The target is a putative addiction module antidote protein from Gammaproteobacteria: MARNVRATHNEHLRDPEIAAEYLSEALQDGEAAVILMALRNIAEAQEDGISGLAQRSELGRESMYKMLSAAGNPKLSSFTKVIRGLGLKLKVESDFEHRPAI

The starting binder is a 125-residue nanobody: EVQLLESGGGEVQPGGSLRLSCAASGFTISDYIMSWYRQAPGKQREWVSTILRLGFTLYAESVKGRFTISRDNAKNTLYLQMSSLRAEDTAVYYCAKILRGPGDTSRSSGSLYYWGQGTLVTVKP

The two are predicted to dock like this:
Amino acid sequence: MARNVRATHNEHLRDPEIAAEYLSEALQDGEAAVILMALRNIAEAQEDGISGLAQRSELGRESMYKMLSAAGNPKLSSFTKVIRGLGLKLKVESDFEHRPAI
Amino acid sequence: EVQLLESGGGEVQPGGSLRLSCAASGFTISDYIMSWYRQAPGKQREWVSTILRLGFTLYAESVKGRFTISRDNAKNTLYLQMSSLRAEDTAVYYCAKILRGPGDTSRSSGSLYYWGQGTLVTVKP
Repeated sequence: MARNVRATHNEHLRDPEIAAEYLSEALQDGEAAVILMALRNIAEAQEDGISGLAQRSELGRESMYKMLSAAGNPKLSSFTKVIRGLGLKLKVESDFEHRPAI
Repeated sequence: EVQLLESGGGEVQPGGSLRLSCAASGFTISDYIMSWYRQAPGKQREWVSTILRLGFTLYAESVKGRFTISRDNAKNTLYLQMSSLRAEDTAVYYCAKILRGPGDTSRSSGSLYYWGQGTLVTVKP
């Protein structure tokens, strides 16, 4: 069976549980370029593409592309709209303990 | 003690390929987010690629499709396979470890990253 490596990667990010873990890990990096590229990869994996995600997020298509660019610096409201459009929610946890089972 | 030792740099013709290695010691690379950065002469250091703890990879737009980040957990080594190299890829390439991982409760001061010494990649005109 021939596999498209790009398509296989994108299919994984369509799973909302995998997307949540992926984005959560990118957010812990804290570098804006990493976070925005992670979000772009999730957006590109959506079955309705970036345009469909923009519609679900109540953002203009051009606004979505600009926000997800390498130079993007989205407003917090735009970021949370995209999170909601992806069917995800933000949760803040205390960063206080060693996790014995990694 | 944490050490990152980059190798594999050198001179290459346009369109050529190189594989960079980053041998890590003092920590387990699969427990941390690992990245490659580069700095061309007279320019700011720029992000190239990241591999997350779960193995997902991310690439800057300028290198997507040409570079592949990977790791070998048994050798505790990070790699950057570079192909279709261009003159604008000429830079010192740095391996970077995030100082603080998702399960790490220790406090750190200063930079979010620990950096290697770098390895020079020169793509001839």

The site is mostly helical. It combines the target's aromatic Y22 and hydrophobic V34, M37 and A38 with an acidic stretch comprising E21, E25 and D29. The starting nanobody meets it largely through CDR2, with further contacts from CDR1, CDR3 and framework residue W47.

All structures and outcomes here are computed, so designs are judged on their predicted interfaces and no affinity is measured. Each design mutates the template, meaning the best design so far. Numbering runs sequentially along each chain, with no antibody scheme, and residues belong to the nanobody unless marked as the target's.

## Design 1: I33R/L58V

I33R/L58V is predicted to weaken binding. In the template, I33 in CDR1 rests against target E25 and D29, while L58 in CDR2 covers target Y22, M37 and A38. Valine may be too short for that patch, or arginine too bulky at position 33. The mutant has no reliable pose to help separate the two.

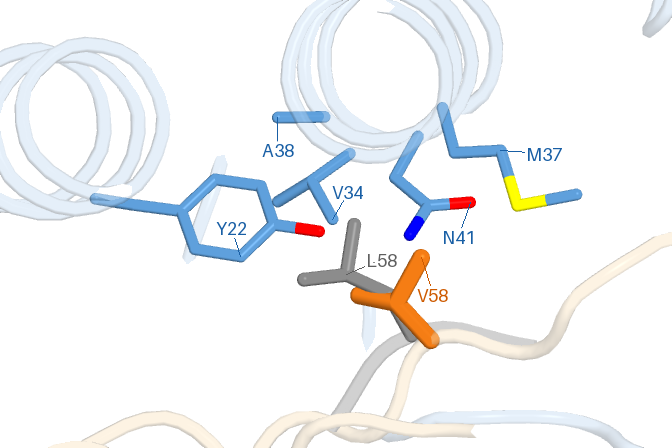
L58V beside target Y22, M37 and A38, with the old side chain in gray, the new one in orange and target residues in blue. Only one of the repeated predictions is pictured each time, with dashes for its possible hydrogen bonds; the description keeps to bonds found in a majority of the models.

## Design 2: L52T/Y59F/Y113H

With L52T/Y59F/Y113H, predicted binding weakens sharply. L52 normally lies against target Y22 and E25, Y59 grazes target M37, and Y113 hydrogen-bonds to target D29. A small, polar threonine could cost hydrophobic packing at position 52, but the new contacts are uncertain and any of these mutations could contribute.

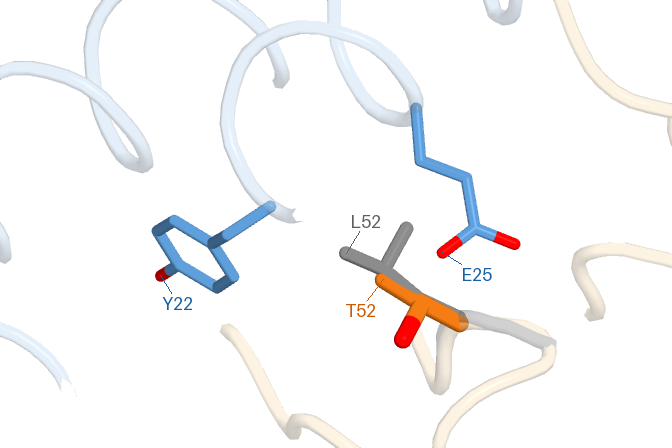
L52T near target Y22 and E25, with the variant laid onto the earlier design's pose.

## Design 3: L54M/L58F/Y113H

L54M/L58F/Y113H is predicted to strengthen binding, and it becomes the template. Where L54 touched target E21, M54 also reaches target Y22 and E25. F58 keeps the leucine's partners and adds target V34, while H113 loses the tyrosine's hydrogen bond to target D29.

The nanobody also shifts: W47 picks up target E31, F56 leaves target I18, and R100 loses its salt bridge to target D95. Broader packing by the flexible methionine and the large aromatic ring plausibly outweighs the losses, though no single mutation can take the credit.

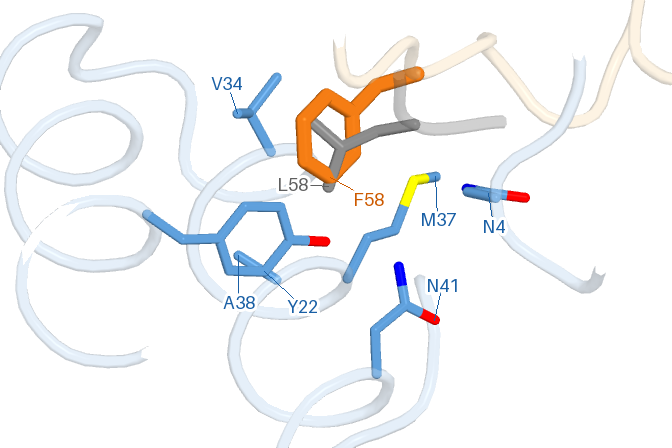
L58F among target Y22, V34, M37 and A38.

## Design 4: F58S

F58S alone is predicted to weaken binding greatly. The phenylalanine spans target Y22, V34, M37 and A38, and with serine there the nanobody can no longer be placed with confidence. A tiny polar side chain probably leaves this hydrophobic patch uncovered.

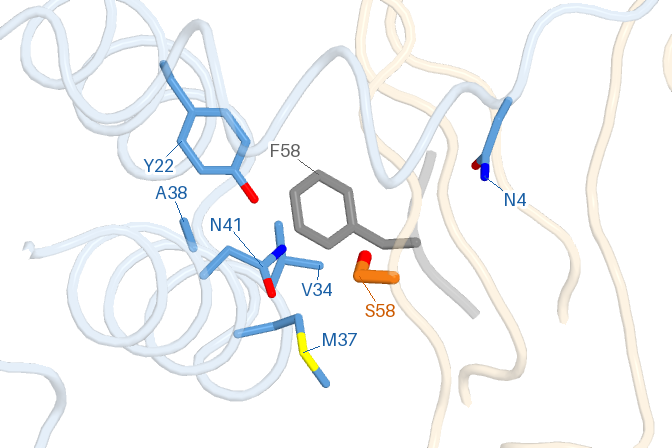
F58S with target Y22, V34, M37 and A38 around it.

## Design 5: M54G/F58L/I98D

Predicted binding is much weaker for M54G/F58L/I98D. Glycine removes the side chain lying along target E21, Y22 and E25, and leucine takes away the ring at position 58. Aspartate adds a negative charge where I98 skims target Q28 and D29. Lost packing and repulsion are both plausible, but no dependable pose emerges to distinguish them.

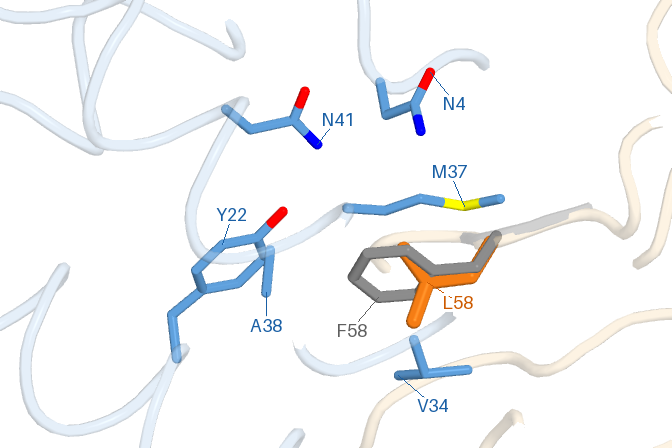
F58L near target Y22, V34, M37 and A38, with the variant superimposed on the earlier design's pose.

## Design 6: L99F

L99F leaves predicted binding about the same, so the template keeps its leucine. L99 in CDR3 touches target H98, whereas F99 finds no lasting partner in a shifted pose. That contact seems to contribute little.

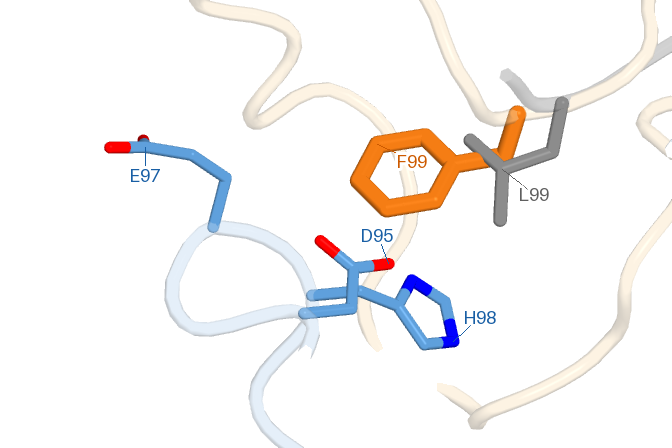
L99F alongside target D95, E97 and H98.

## Design 7: I33R/Y59M

I33R/Y59M is predicted to weaken binding severely. I33 fits against target E25, Q28 and D29, while Y59 only brushes target M37, and the mutant's placement is unresolved. Arginine looks like a natural partner for acidic residues, but compact shape may matter more at position 33. An effect from Y59M cannot be excluded.

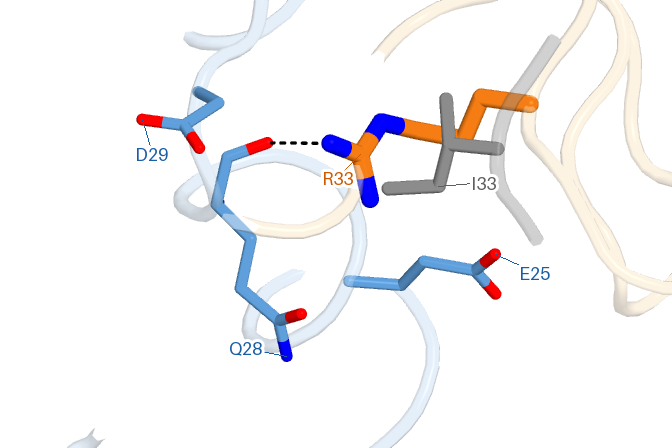
I33R next to target E25, Q28 and D29.

## Design 8: F58H/Y59F

The pair F58H/Y59F is predicted to weaken binding. In a shifted pose, H58 hydrogen-bonds to target Y22 and still meets target M37 and A38, but loses target V34. F59 stays as marginal as the tyrosine was. The likeliest reading is that a new hydrogen bond does not repay the loss of a larger, nonpolar ring.

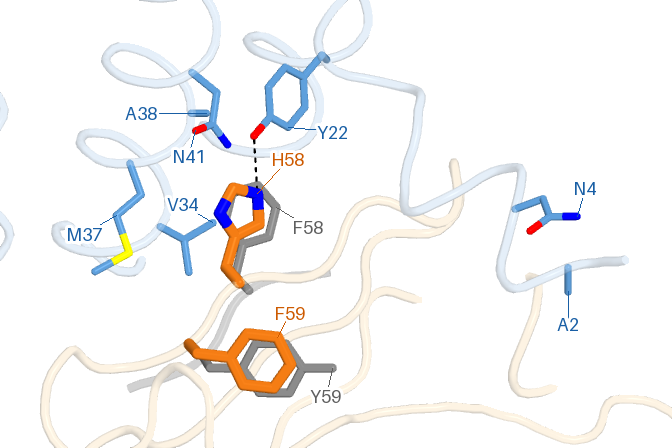
F58H/Y59F with target Y22, V34, M37 and A38.

## Design 9: R53N/F56L/I98V

R53N/F56L/I98V brings a large drop in predicted binding. In the template, R53 packs against target E25 and makes a backbone hydrogen bond to it, F56 sits among target H9, L13 and Y22, and I98 is peripheral. Shrinking the two CDR2 side chains may loosen the fit, although there is no trustworthy mutant complex to check.

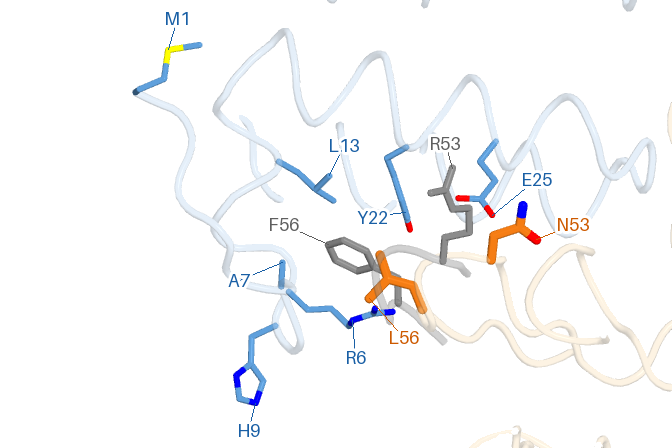
F56L and R53N near target H9, L13, Y22 and E25.

## Design 10: I33K/R53N/Y59D

I33K/R53N/Y59D is expected to weaken binding substantially. It puts a long, charged side chain at position 33, removes the positive charge of R53 beside target E25, and places an acid near hydrophobic target M37. Each could be unfavorable, and with the binding mode unclear, the cause stays open.

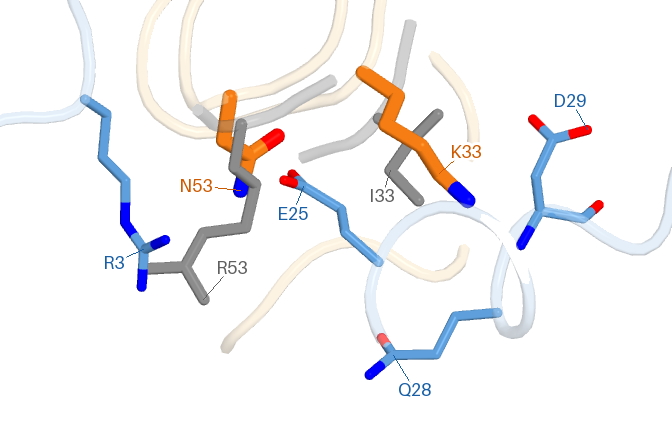
I33K and R53N beside target E25, Q28 and D29.

## Design 11: I33D/D104T

For I33D/D104T, binding is predicted to be far weaker. The mutant has no well-defined pose, but D104 has no stable target contact in the template, so suspicion falls on I33D. An aspartate there would face target E25 and D29, probably trading close packing for charge repulsion.

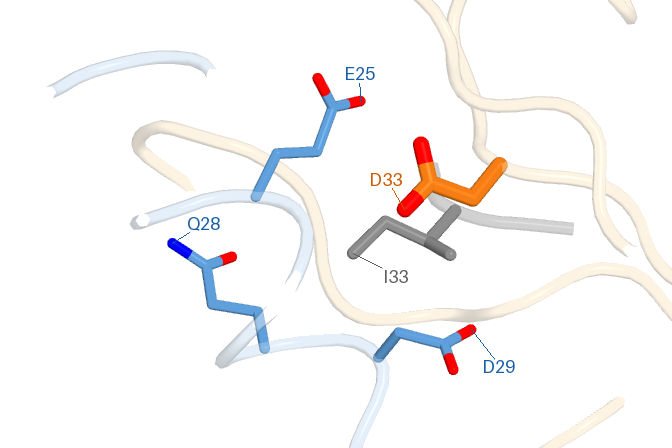
I33D with target E25, Q28 and D29.

## Design 12: R53F/I98K

R53F/I98K makes little difference to predicted binding and is not carried forward. F53 preserves both the packing and the backbone hydrogen bond with target E25, suggesting that neither requires arginine. As the pose moves, K98 forms a salt bridge with target D29 and a hydrogen bond to its backbone, and T50 hydrogen-bonds to the same residue. The contacts do not explain why these additions bring no net gain.

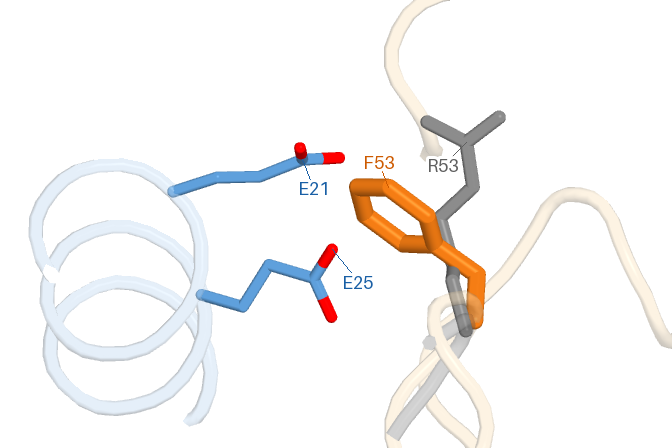
R53F beside target E21 and E25.

## Design 13: F56W

F56W is predicted to weaken binding. The tryptophan stays against target H9 and Y22, adds a hydrogen bond to that histidine, and swaps target L13 for target I18. The nanobody moves, however, and M54 loses contact with target E25. The bigger ring may fit only at the expense of neighboring packing.

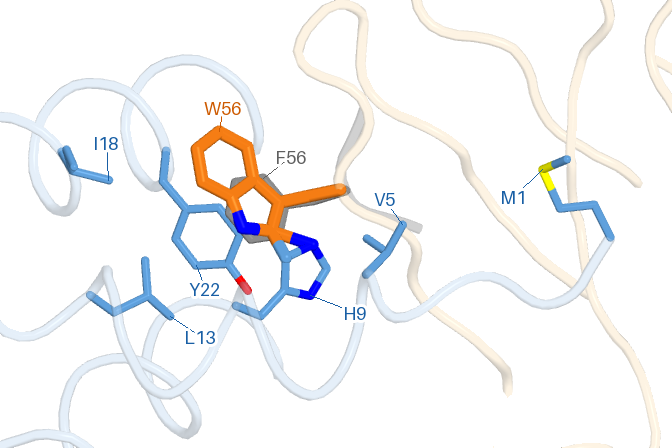
F56W among target H9, L13, I18 and Y22.

## Design 14: M54R/L99P/R100L

Modelled binding weakens steeply with M54R/L99P/R100L. The template has M54 against target E21, Y22 and E25, L99 against target H98, and R100 against target Q28. No convincing arrangement replaces this one. Arginine may pack less well than methionine despite the nearby acids, and proline may distort CDR3, but the effects are entangled.

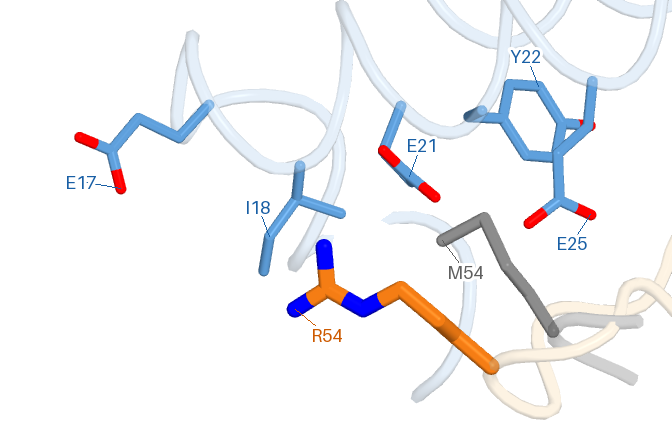
M54R near target E21, Y22 and E25.

## Design 15: F56Q

On its own, F56Q is predicted to weaken binding dramatically. A flexible, polar amide replaces the ring nestled among target H9, L13 and Y22, and the pose becomes uncertain. Taken with F56W, this suggests the spot prefers a hydrophobic ring of about phenylalanine's size.

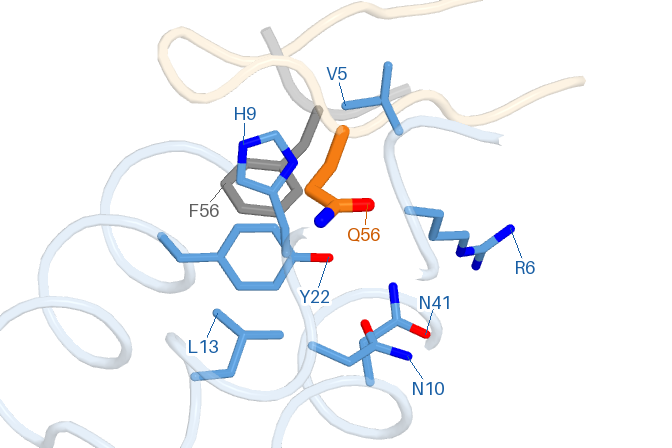
F56Q with target H9, L13 and Y22 nearby.

## Design 16: M54G

The single mutation M54G causes a large loss of predicted binding. Glycine has no side chain to lay across target E21, Y22 and E25, and it may also make CDR2 floppier, either of which could explain the poorly defined complex. This mutation alone would be enough to account for the drop in design 5.

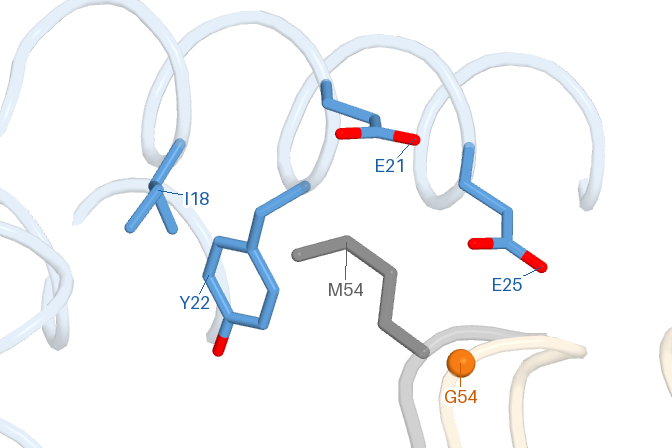
M54G alongside target I18, E21, Y22 and E25.

## Design 17: I98T

I98T is predicted to strengthen binding and joins the template. Threonine itself only grazes target D29, much as isoleucine did. Elsewhere, H113 gains a hydrogen bond to target D29, and R100 moves from target Q28 to target H98. The benefit may be indirect, with a small polar residue letting CDR3 settle more comfortably beside the acidic surface.

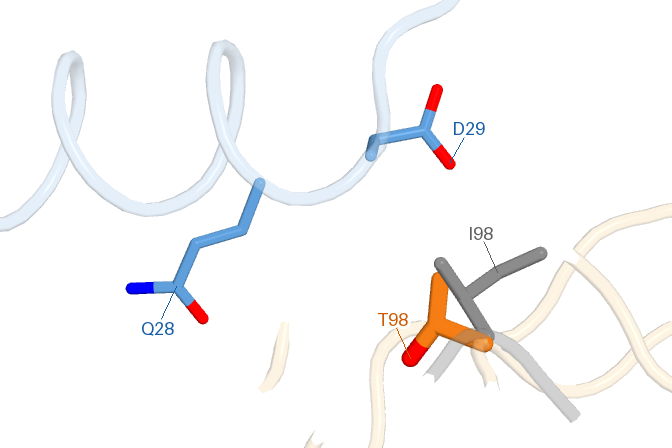
I98T next to target Q28 and D29.

## Design 18: T50K/R100H

T50K/R100H is predicted to strengthen binding, and both mutations are carried forward. T50 hardly reached target D29 and V34, whereas K50 lies along target D29, E31 and V34 and forms a salt bridge with the aspartate. Lysine seems well suited here, offering a hydrocarbon stem for packing and a charged tip for the acid.

Meanwhile, H100 gives up the arginine's salt bridge to target D95 and hydrogen bond to target H98. The pose shifts, and H113 loses its hydrogen bond to target D29. This design alone cannot divide the credit between the mutations.

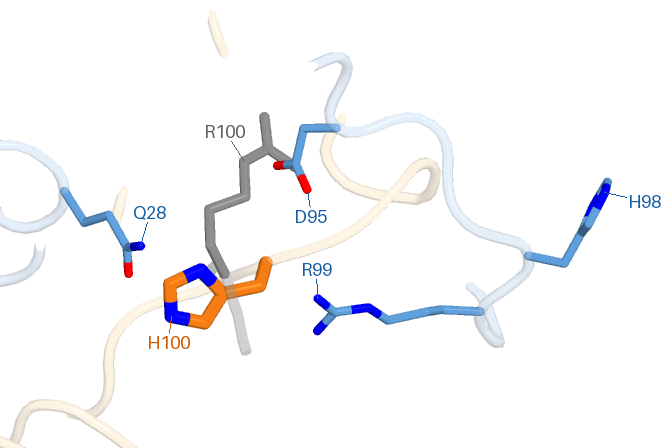
R100H near target Q28, D95 and H98.

## Design 19: H100R

The reversion H100R leaves predicted binding essentially unchanged, and the template retains histidine. H100 lightly touches target Q28 and D95, and the restored arginine only skims target D95, without recovering its salt bridge. Since either residue serves, the gain in design 18 most likely comes from T50K.

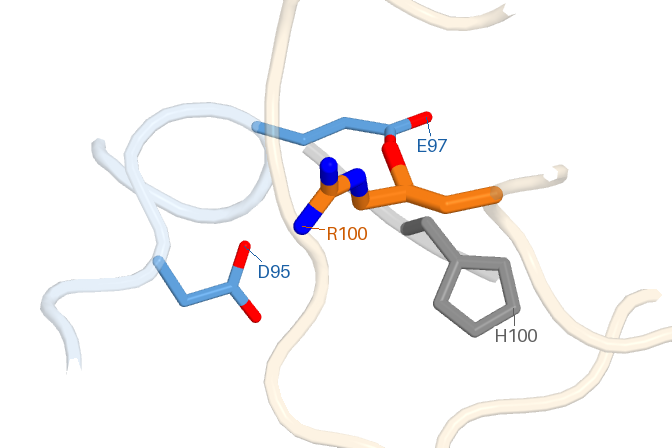
H100R near target D95 and E97, with the old binder laid onto the new pose.

## What this target wants

The best design overall is design 18, which carries T50K/L54M/L58F/I98T/R100H/Y113H. Its interface is modelled with confidence, and it is predicted to bind much more strongly than the starting nanobody.

Its sequence is: EVQLLESGGGEVQPGGSLRLSCAASGFTISDYIMSWYRQAPGKQREWVSKILRMGFTFYAESVKGRFTISRDNAKNTLYLQMSSLRAEDTAVYYCAKTLHGPGDTSRSSGSLHYWGQGTLVTVKP

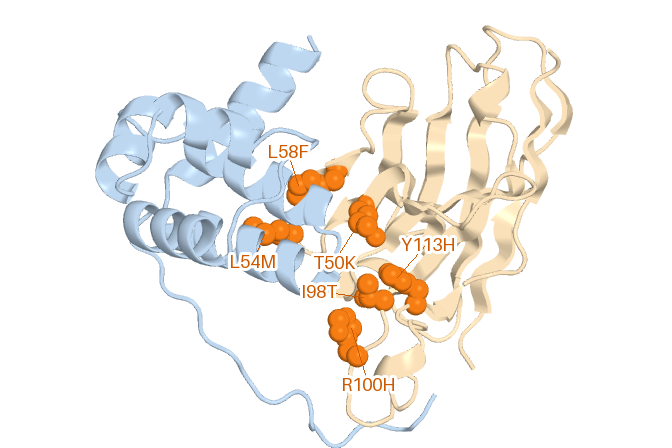
The whole final complex, with the target in pale blue, the binder in pale orange and side chains that differ from the start as orange spheres.

The predictions favor a hydrophobic CDR2 surface gathered around target Y22, built from L52, M54, F56 and F58. Phenylalanine is the preferred residue among those tried at position 56, against target H9 and L13, and at position 58, over target V34, M37 and A38. Position 54 appears to want a long, uncharged side chain. Framework W47 extends this surface across target E31, V34 and M37.

Along the acidic stretch, the predictions favor charge in particular places. K50 pairs with target D29, and R53 pairs with target E25, though its packing and backbone hydrogen bond may matter more than its charge. In CDR3, threonine is favored at position 98, while L99F and the exchange of histidine and arginine at position 100 make little difference.

The clearest things to avoid are glycine at position 54, glutamine or tryptophan at 56, and serine at 58. Position 33 is best left as isoleucine, since every design with a charge there has weaker predicted binding, although each also carries other mutations. At positions 56 and 58, the predictions favor a well-fitting nonpolar ring even over a replacement that adds a hydrogen bond.